# Fitting a minibinder to a RiboL-PSP-HEPN domain protein

The surface this binder covers is a largely hydrophobic helical face, with a strand along one side and the target's C-terminal tail along the other. The target is a RiboL-PSP-HEPN domain-containing protein from Rhizobium loti, and the binder is a helical minibinder of 91 residues.

Target sequence: MEQDISLFILAAAKFEFFLVNRDIRFAHVTNVRGIRAVTGVNWSVIAVDVENRFPFASFDFAGRGILIFKETVPQYLTVAWGGALKWDSDNVPIDSWDRLLARSYAQLRNNVAHGNKHQMPAPFTYQRTLEFLPAGHALMDFVATQVFDEADWNTPIFN

Starting binder: SSMEELIKELKEDFSVLEERIDKKLEELKKTISSEEFESYFGRNYLLILSLSKAFSGTEAEKVIEEFAEFVFGRYDKFAKFLEEEKEKRKS

Structure prediction before any mutation:
């Protein structure tokens, strides 16, 4: 379990690094101590490029192994009344690449990063995360290789 | 262990990136572009930020810190190069 999470985190970091090195339009750029730093990925801009090549409405989500992101949004940590951590759900329909990337995938990325550092509430949260990890890898690979034609995105050489 | 495998992959990845960074900086010396340099540095900052955030307090932290020291060191060296080149152009 922890090995799978760590490898996913590394792959996600490489994927985001690939995207912002591919096109600065895919980056959120902020001023950090006088330096223009890339602090995140602009998923809405990326989603336009994905839609142009692979329209969402006719896409074979099951065949690409990413159907779970369309059918189920990963849960997110929130603070219950009284200060305890809990998992919660977002029932927003995933009907576009923007929502799939910015809500479903991005939530998985956030959950995995937080889960690696903090004590997690009850074990049902680990089960949901494990269900998403293979789809997360499949999504990253699909976007990099099929939308952006980069077979080597998960290697250190795309810089 | 799984952490040992991660550290091995990070070391291999960082070794390749360090070589690529040095090649890129040599290319940038020809253009003397502060904008390109700052943009390139900012993108490498994202990788450091992402990995440091995720692996702080683990055995992988040292490997990531060593890569960060490389990147910041090259940034400082190249910034000095750009300043020296600007002074030459004033004469």
């Amino acid at each position: 379990m922890e090995q799978d999470i760590s490898l996913f985190i590394l792959a996600a970091a490489k994927f985001e690094f690939f995207l912002v090195n591919r096109d600065i339009r895919f980056a959120h750029v902020t001023n950090v101590r006088g330096i223009r730093a890339v602090t995140g990925v602009n998923w809405s801009v990326i989603a336009v490029d994905v839609e142009n090549r692979f329209p969402f409405a006719s896409f074979d989500f099951a065949g690409r192994g990413i159907l779970i992101f369309k059918e189920t949004v990963p849960q997110y940590l929130t603070v219950a009344w009284g200060g305890a951590l809990k998992w919660d759900s977002d029932n927003v329909p995933i009907d576009s690449w923007d929502r799939l990337l910015a809500r479903s995938y991005a939530q998985l990325r956030n959950n995995v990063a937080h889960g690696n550092k903090h004590q997690m509430p009850a074990p049902f949260t680990y089960q949901r995360t494990l269900e998403f990890l293979p789809a997360g890898h499949a999504l990253m690979d699909f976007v990099a290789t099929q939308v952006f034609d980069e077979a080597d995105w998960n290697t250190p050489i795309f810089n | 262990s799984s952490m040992e495998e991660l550290i091995k992959e990070l070391k291999e990845d960082f070794s390749v990136l360090e070589e690529r960074i040095d090649k890129k900086l040599e290319e940038l010396k020809k253009t003397i572009s502060s904008e390109e340099f700052e943009s390139y540095f900012g993108r490498n900052y994202l990788l450091i930020l992402s990995l440091s955030k995720a692996f702080s307090g683990t055995e992988a932290e040292k490997v990531i810190e060593e890569f960060a020291e490389f990147v910041f060191g090259r940034y400082d060296k190249f910034a000095k190069f750009l300043e020296e080149e600007k002074e030459k152009r004033k004469s």

All structures here are computed, and whether a mutation raises or lowers binding is also a prediction that no measurement has confirmed. Each variant is built on and compared with the working design, meaning the best one up to that point. Mutations are always in the binder, and target residues are labelled as such.

## Helices 1 and 2 at the interface

With N44L + L47S, predicted binding is much weaker. In the starting design, N44 hydrogen-bonds to target N159 and L47 rests on target A13 and F17. Leucine cannot make that hydrogen bond, and serine offers little to a hydrophobic patch. The variant has no reliable pose, so either mutation or both could be responsible.

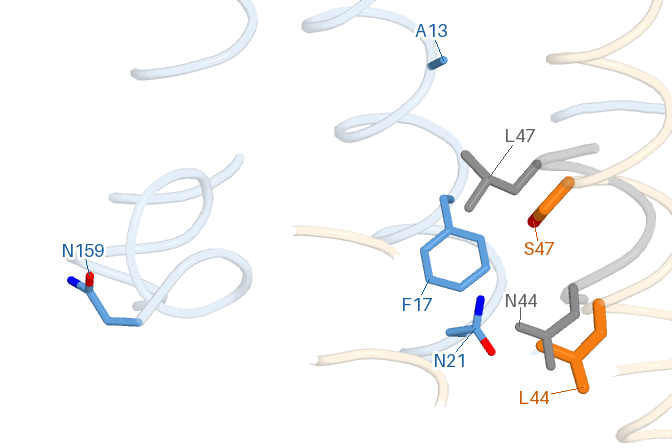
N44L + L47S near target A13, F17, N21 and N159, with old side chains in gray, new ones in orange and target residues in blue. The close-ups each come from a single predicted structure, whose polar contacts are dashed; the text counts only contacts that most of the models share.

L6G comes out far behind in the prediction. L6, on helix 1, lies against target L10, and with glycine there the binder finds no dependable placement. Glycine removes the side chain and also tends to loosen helices, so both lost packing and a less stable helix are plausible causes.

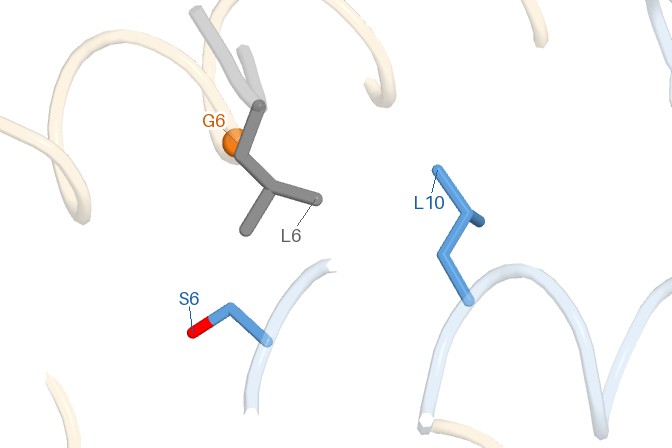
L6G beside target S6 and L10.

For F41W, the predicted effect is strongly negative. F41, on helix 2, touches I35 on the target's strand, whereas the tryptophan variant yields no trustworthy complex. The larger ring system may not fit the space that phenylalanine occupies. The starting design remains the working design.

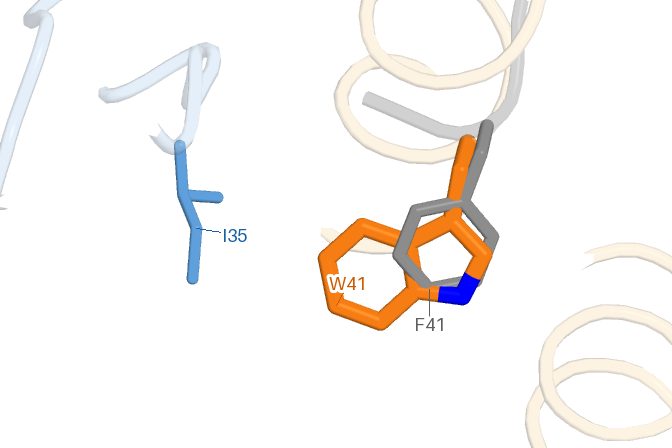
F41W next to target I35.

## Helix 2 and the target's strand

L46F is predicted to improve binding by a large margin. L46 sits between the target's helix and strand, touching target E16, V20, V38 and T39. Phenylalanine keeps target E16, V20 and V38 and meets G40 in place of T39. Glycine has no side chain, so a flat ring can lie close to the backbone there, which probably fills the site better. The gain comes despite the loss of a backbone hydrogen bond between binder G42 and target V38. L46F joins the working design.

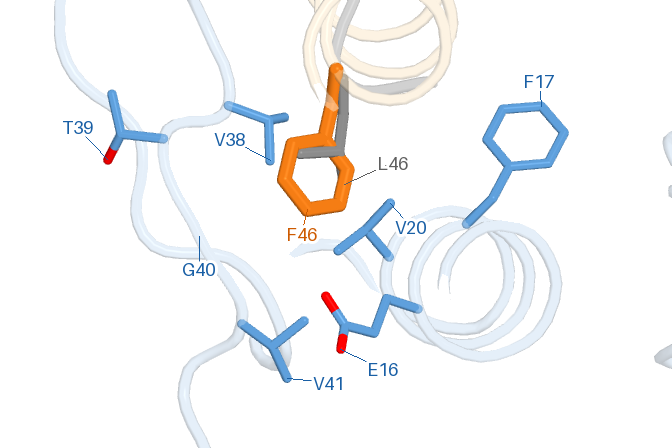
L46F among target E16, F17, V20 and V38 through V41.

N44Y leaves predicted binding essentially unchanged. In the working design N44 only grazes target F17, while tyrosine settles against it. Binder D13 and R20 gain contacts with target F158, and the G42 backbone bond returns. However, binder L17 loses target F17 and P156, and R20 stops packing against target I157. The gains and losses seem to cancel, and the mutation is not kept here.

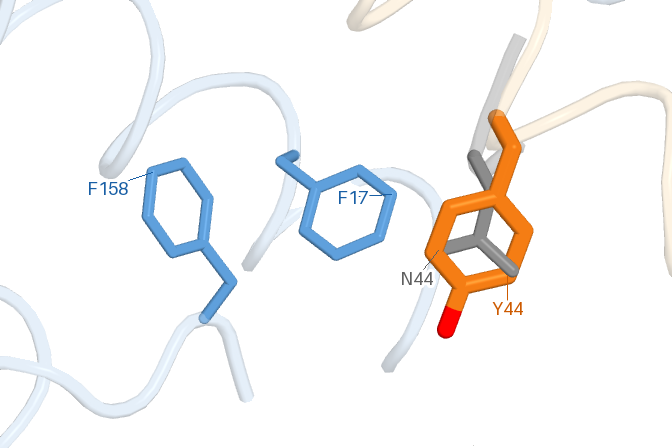
N44Y with target F17 and F158.

Predicted binding is weaker with F41Y. The phenylalanine touches target I35, but tyrosine holds no consistent contact with the target. The only chemical difference is a hydroxyl, which may be poorly accommodated and shift the ring. Together with the tryptophan result, this suggests little tolerance for additions to this side chain.

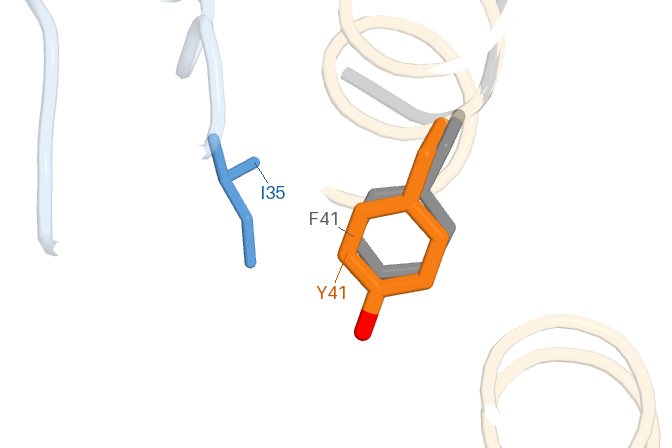
F41Y beside target I35.

G42V is predicted to impair binding severely. G42 just brushes target R36 and V38. Valine presses against target R36, A37 and V38, while neighboring binder F41 loses target I35. Helix 2 runs close to the strand here, so a side chain that branches right next to the backbone may wedge the two apart. Added contact does not necessarily mean a better fit.

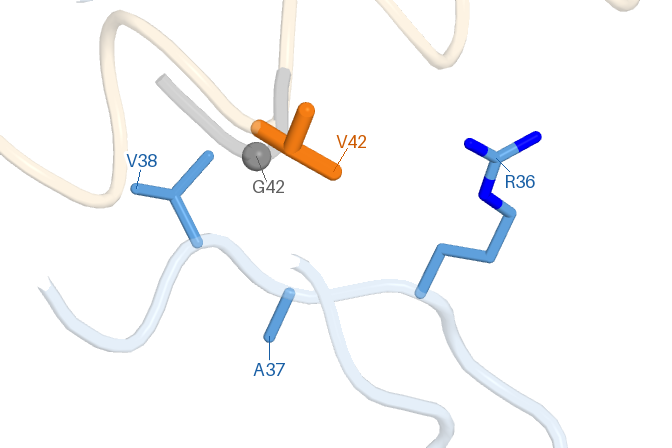
G42V against target R36, A37 and V38.

F46I falls behind in the prediction. Isoleucine keeps target V20, V38 and G40, trades E16 for F17, and makes a backbone hydrogen bond to target V38. Elsewhere, binder G42 regains its bond to target V38, L49 reaches target T39, and Y75 reaches target I35. These additions do not explain the decline. Since leucine also trails phenylalanine, the likeliest reading is that a broad ring fills this site better than a branched aliphatic chain. The working design still carries only L46F.

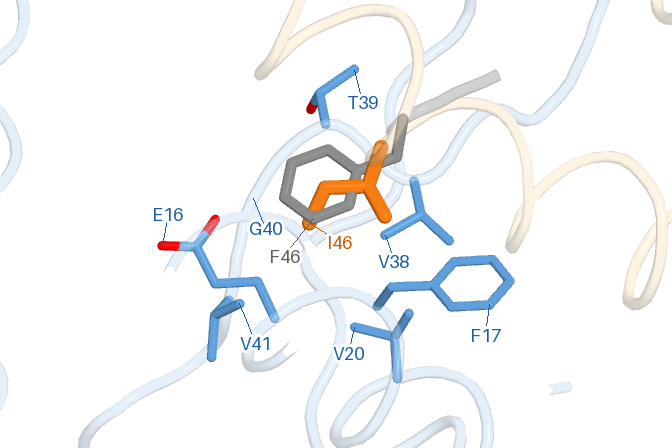
F46I among target E16, F17, V20 and V38 through V41.

## Along the target's helix and tail

L51F makes predicted binding much weaker. L51, on helix 2, rests on target A13, and the phenylalanine variant has no credible pose. A small target residue like alanine lets the helices approach closely, and there may be no room at this spot for a longer, rigid side chain.

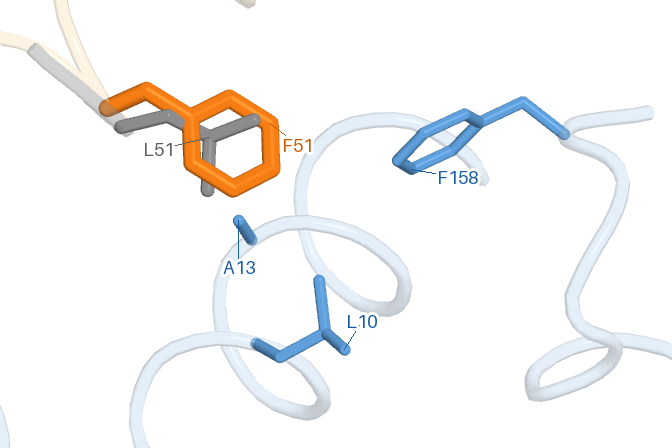
L51F near target L10, A13 and F158.

The predicted effect of L6I + L51F is also strongly negative. The leucines being replaced contact target L10 and A13, respectively, and again no reliable complex emerges. Because L51F does this alone, the variant says little about whether position 6 accepts isoleucine.

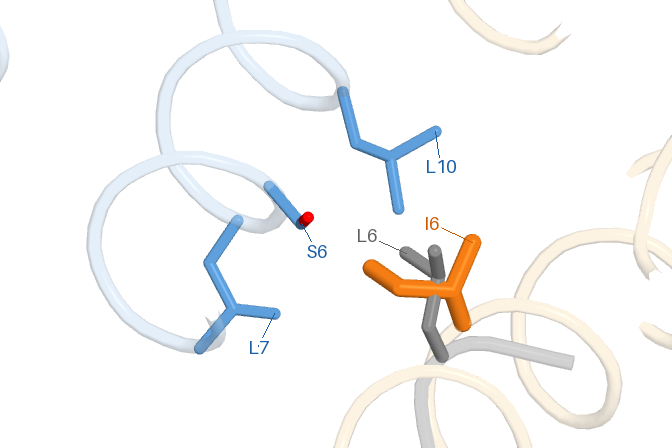
The L6I mutation near target S6, L7 and L10.

S2M is predicted to impair binding. S2, at the start of helix 1, sits against target Q3, while methionine only skims target E2 and Q3. Farther along the helix, binder R20 loses its packing with target I157. A long hydrophobic side chain probably has little to gain at this polar edge.

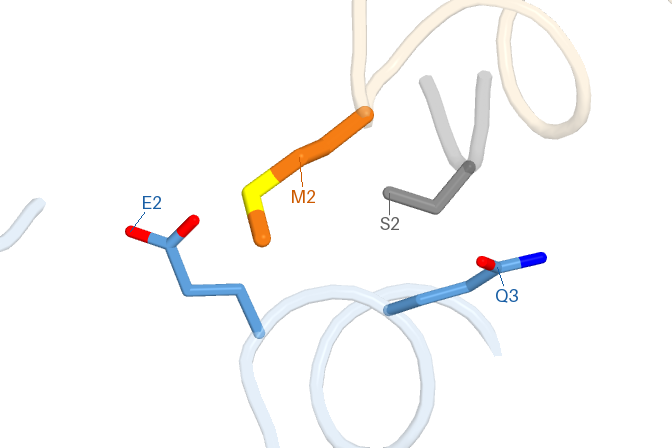
S2M beside target E2 and Q3.

L17Y + R20L comes out far behind in the prediction. Both positions are on helix 1, facing the target's tail. Tyrosine at 17 keeps target F17 and exchanges P156 for F158. Leucine at 20 still touches target I157 but lacks arginine's ability to donate side-chain hydrogen bonds. On helix 2, F41 loses target I35 and R43 loses target V20 and I24. That suggests the whole binder shifts, though the effect cannot be assigned to either mutation. Neither is kept.

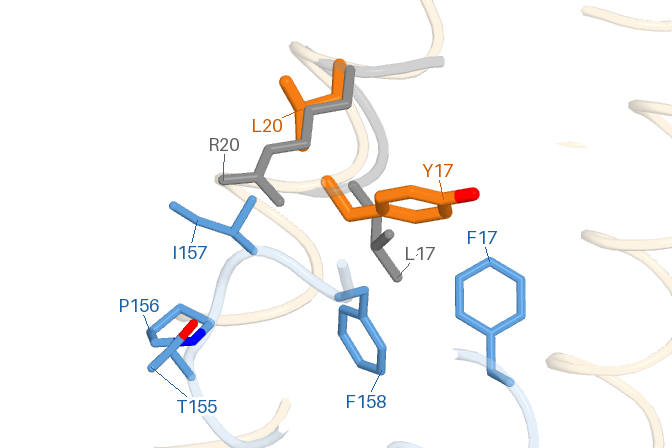
L17Y + R20L with target F17 and T155 through F158.

## The middle of helix 2 and its flanks

With F46Y, predicted binding is weaker. Tyrosine hydrogen-bonds to target E16 and touches V38, T39 and G40, but gives up phenylalanine's contact with target V20. Binder R20 also moves from packing on target I157 to contacts with F158 and N159. The new hydrogen bond apparently does not repay the lost hydrophobic packing and the cost of taking a hydroxyl out of water.

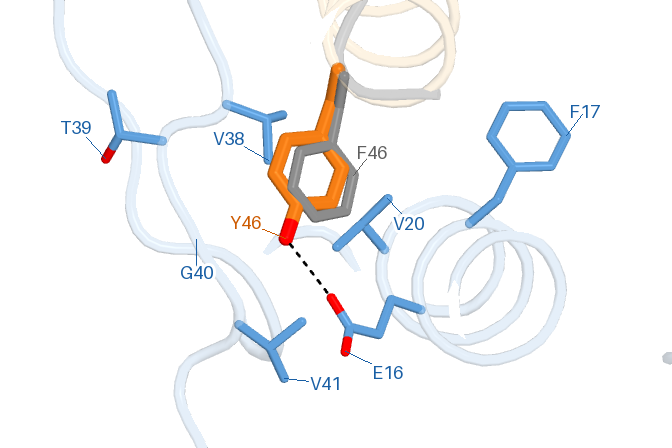
F46Y among target E16, F17, V20 and V38 through V41.

E35P + L47Y is predicted to impair binding greatly. Beforehand, E35 has no lasting target contact and L47 lies on target A13 and F17. Afterward, the binder cannot be placed reliably. Proline could distort helix 2, and tyrosine could push a hydroxyl into a hydrophobic patch, but this pairing cannot separate the two explanations.

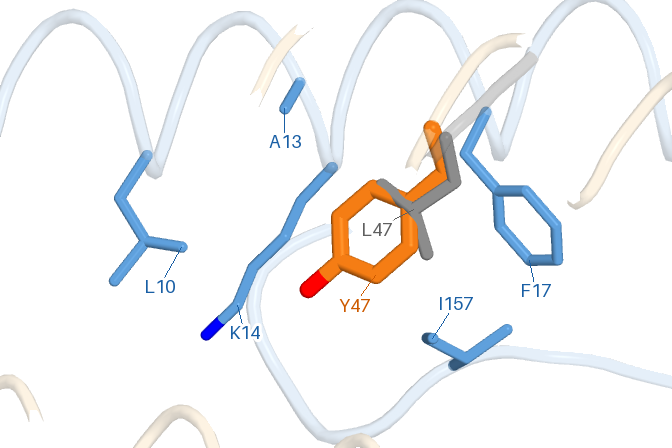
The L47Y mutation near target L10, A13, K14, F17 and I157.

For L47F, the predicted effect is positive. Phenylalanine retains leucine's contacts with target A13 and F17 and extends to target K14, whose long side chain offers a nonpolar surface below its charged tip. Binder R43 also gains a hydrogen bond to target N21. Fuller coverage of the helical face is the likely benefit, and the result shows that an aromatic ring as such was probably not the problem in the previous variant. The working design now carries L46F + L47F.

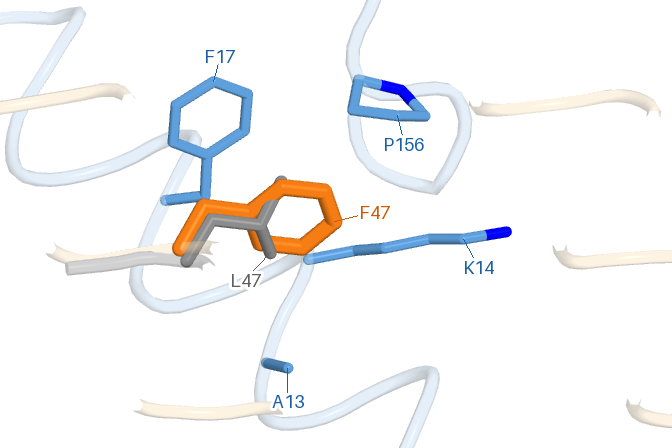
L47F against target A13, K14, F17 and P156.

Predicted binding is far weaker with F41E + F55Y. F41 contacts target I35, and F55 contacts target S6 and I9, but the variant produces no convincing pose. Both mutations add polarity to hydrophobic contacts. Glutamate is a reasonable suspect given the other results at position 41, although F55Y is never tested alone and may contribute.

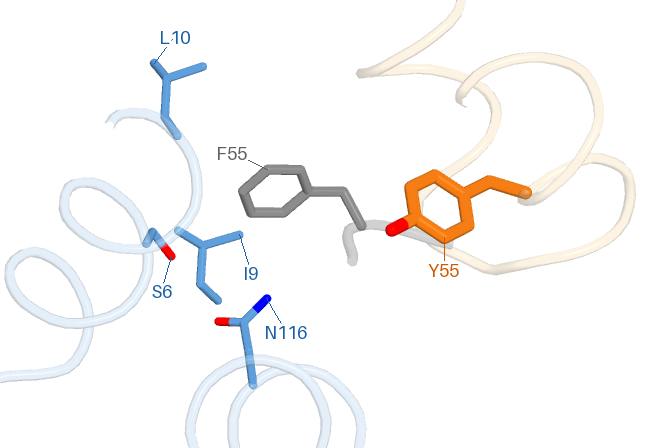
The F55Y mutation near target S6, I9, L10 and N116, with the variant laid onto the earlier design's pose.

G42A + N44Y comes out ahead in the prediction. Alanine rests against target R36, which glycine only brushed, and tyrosine turns a glancing contact with target F17 into real packing. Binder D13 and L17 move from target P156 to I157, R20 gains a hydrogen bond to the backbone of target F158, and R43 loses its bond to target N21.

Alanine favors helices and may be small enough to fit where valine seems not to. Still, G42A is never tested alone, and N44Y was neutral before L47F was present, so the gain belongs to the pair in this background. Both mutations are kept.

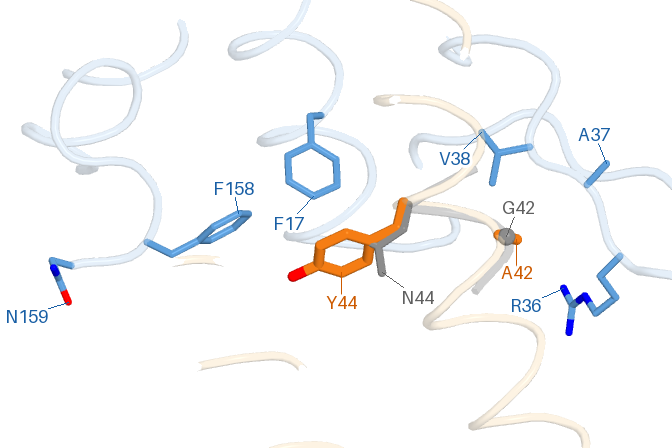
G42A + N44Y with target F17, R36, A37, V38, F158 and N159.

## The whole interface

The best design overall carries G42A + N44Y + L46F + L47F, all on helix 2. Its predicted binding is much stronger than that of the starting design, and its interface is modelled with confidence.

Final binder: SSMEELIKELKEDFSVLEERIDKKLEELKKTISSEEFESYFARYYFFILSLSKAFSGTEAEKVIEEFAEFVFGRYDKFAKFLEEEKEKRKS

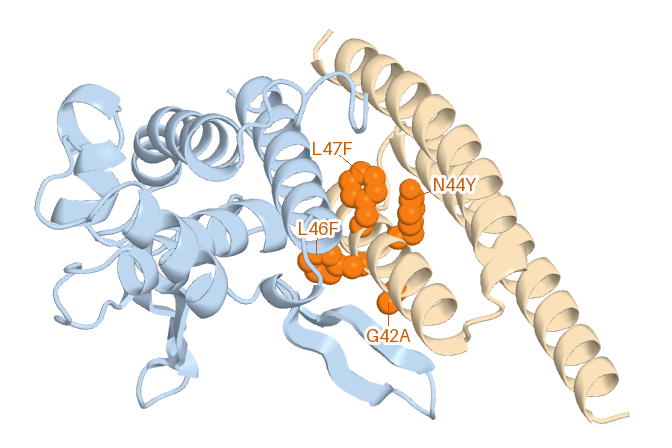
The final complex, with the target in pale blue, the binder in pale orange and the side chains that differ from the start as orange spheres.

The predictions favor a hydrophobic center with closely matched side chains. Binder position 46 does best as phenylalanine, lying between target E16 and V20 and the stretch from V38 to V41, ahead of leucine, isoleucine and tyrosine. Position 47 also favors phenylalanine, covering target A13, K14 and F17. Beside them, alanine at 42 and tyrosine at 44 are favored as a pair, meeting target R36 and F17.

The predictions also favor keeping L6 on target L10, L51 on target A13, and a small polar residue such as serine at position 2. Phenylalanine remains the preferred residue at 41, although its contact with target I35 is not evident in the final model. L17 and F55 supply further hydrophobic packing, but neither is varied alone.

Polar residues line the edges of the modelled interface. Binder E9 and D13 form salt bridges with target K14, E35 and S39 engage target R36, R20 hydrogen-bonds to the target's tail, and R43 bonds to the backbone of target V20. Their individual contributions are not isolated. The changes the predictions disfavor are glycine at 6, methionine at 2, valine at 42, phenylalanine at 51, tryptophan at 41, and an added hydroxyl on the rings at 41 or 46.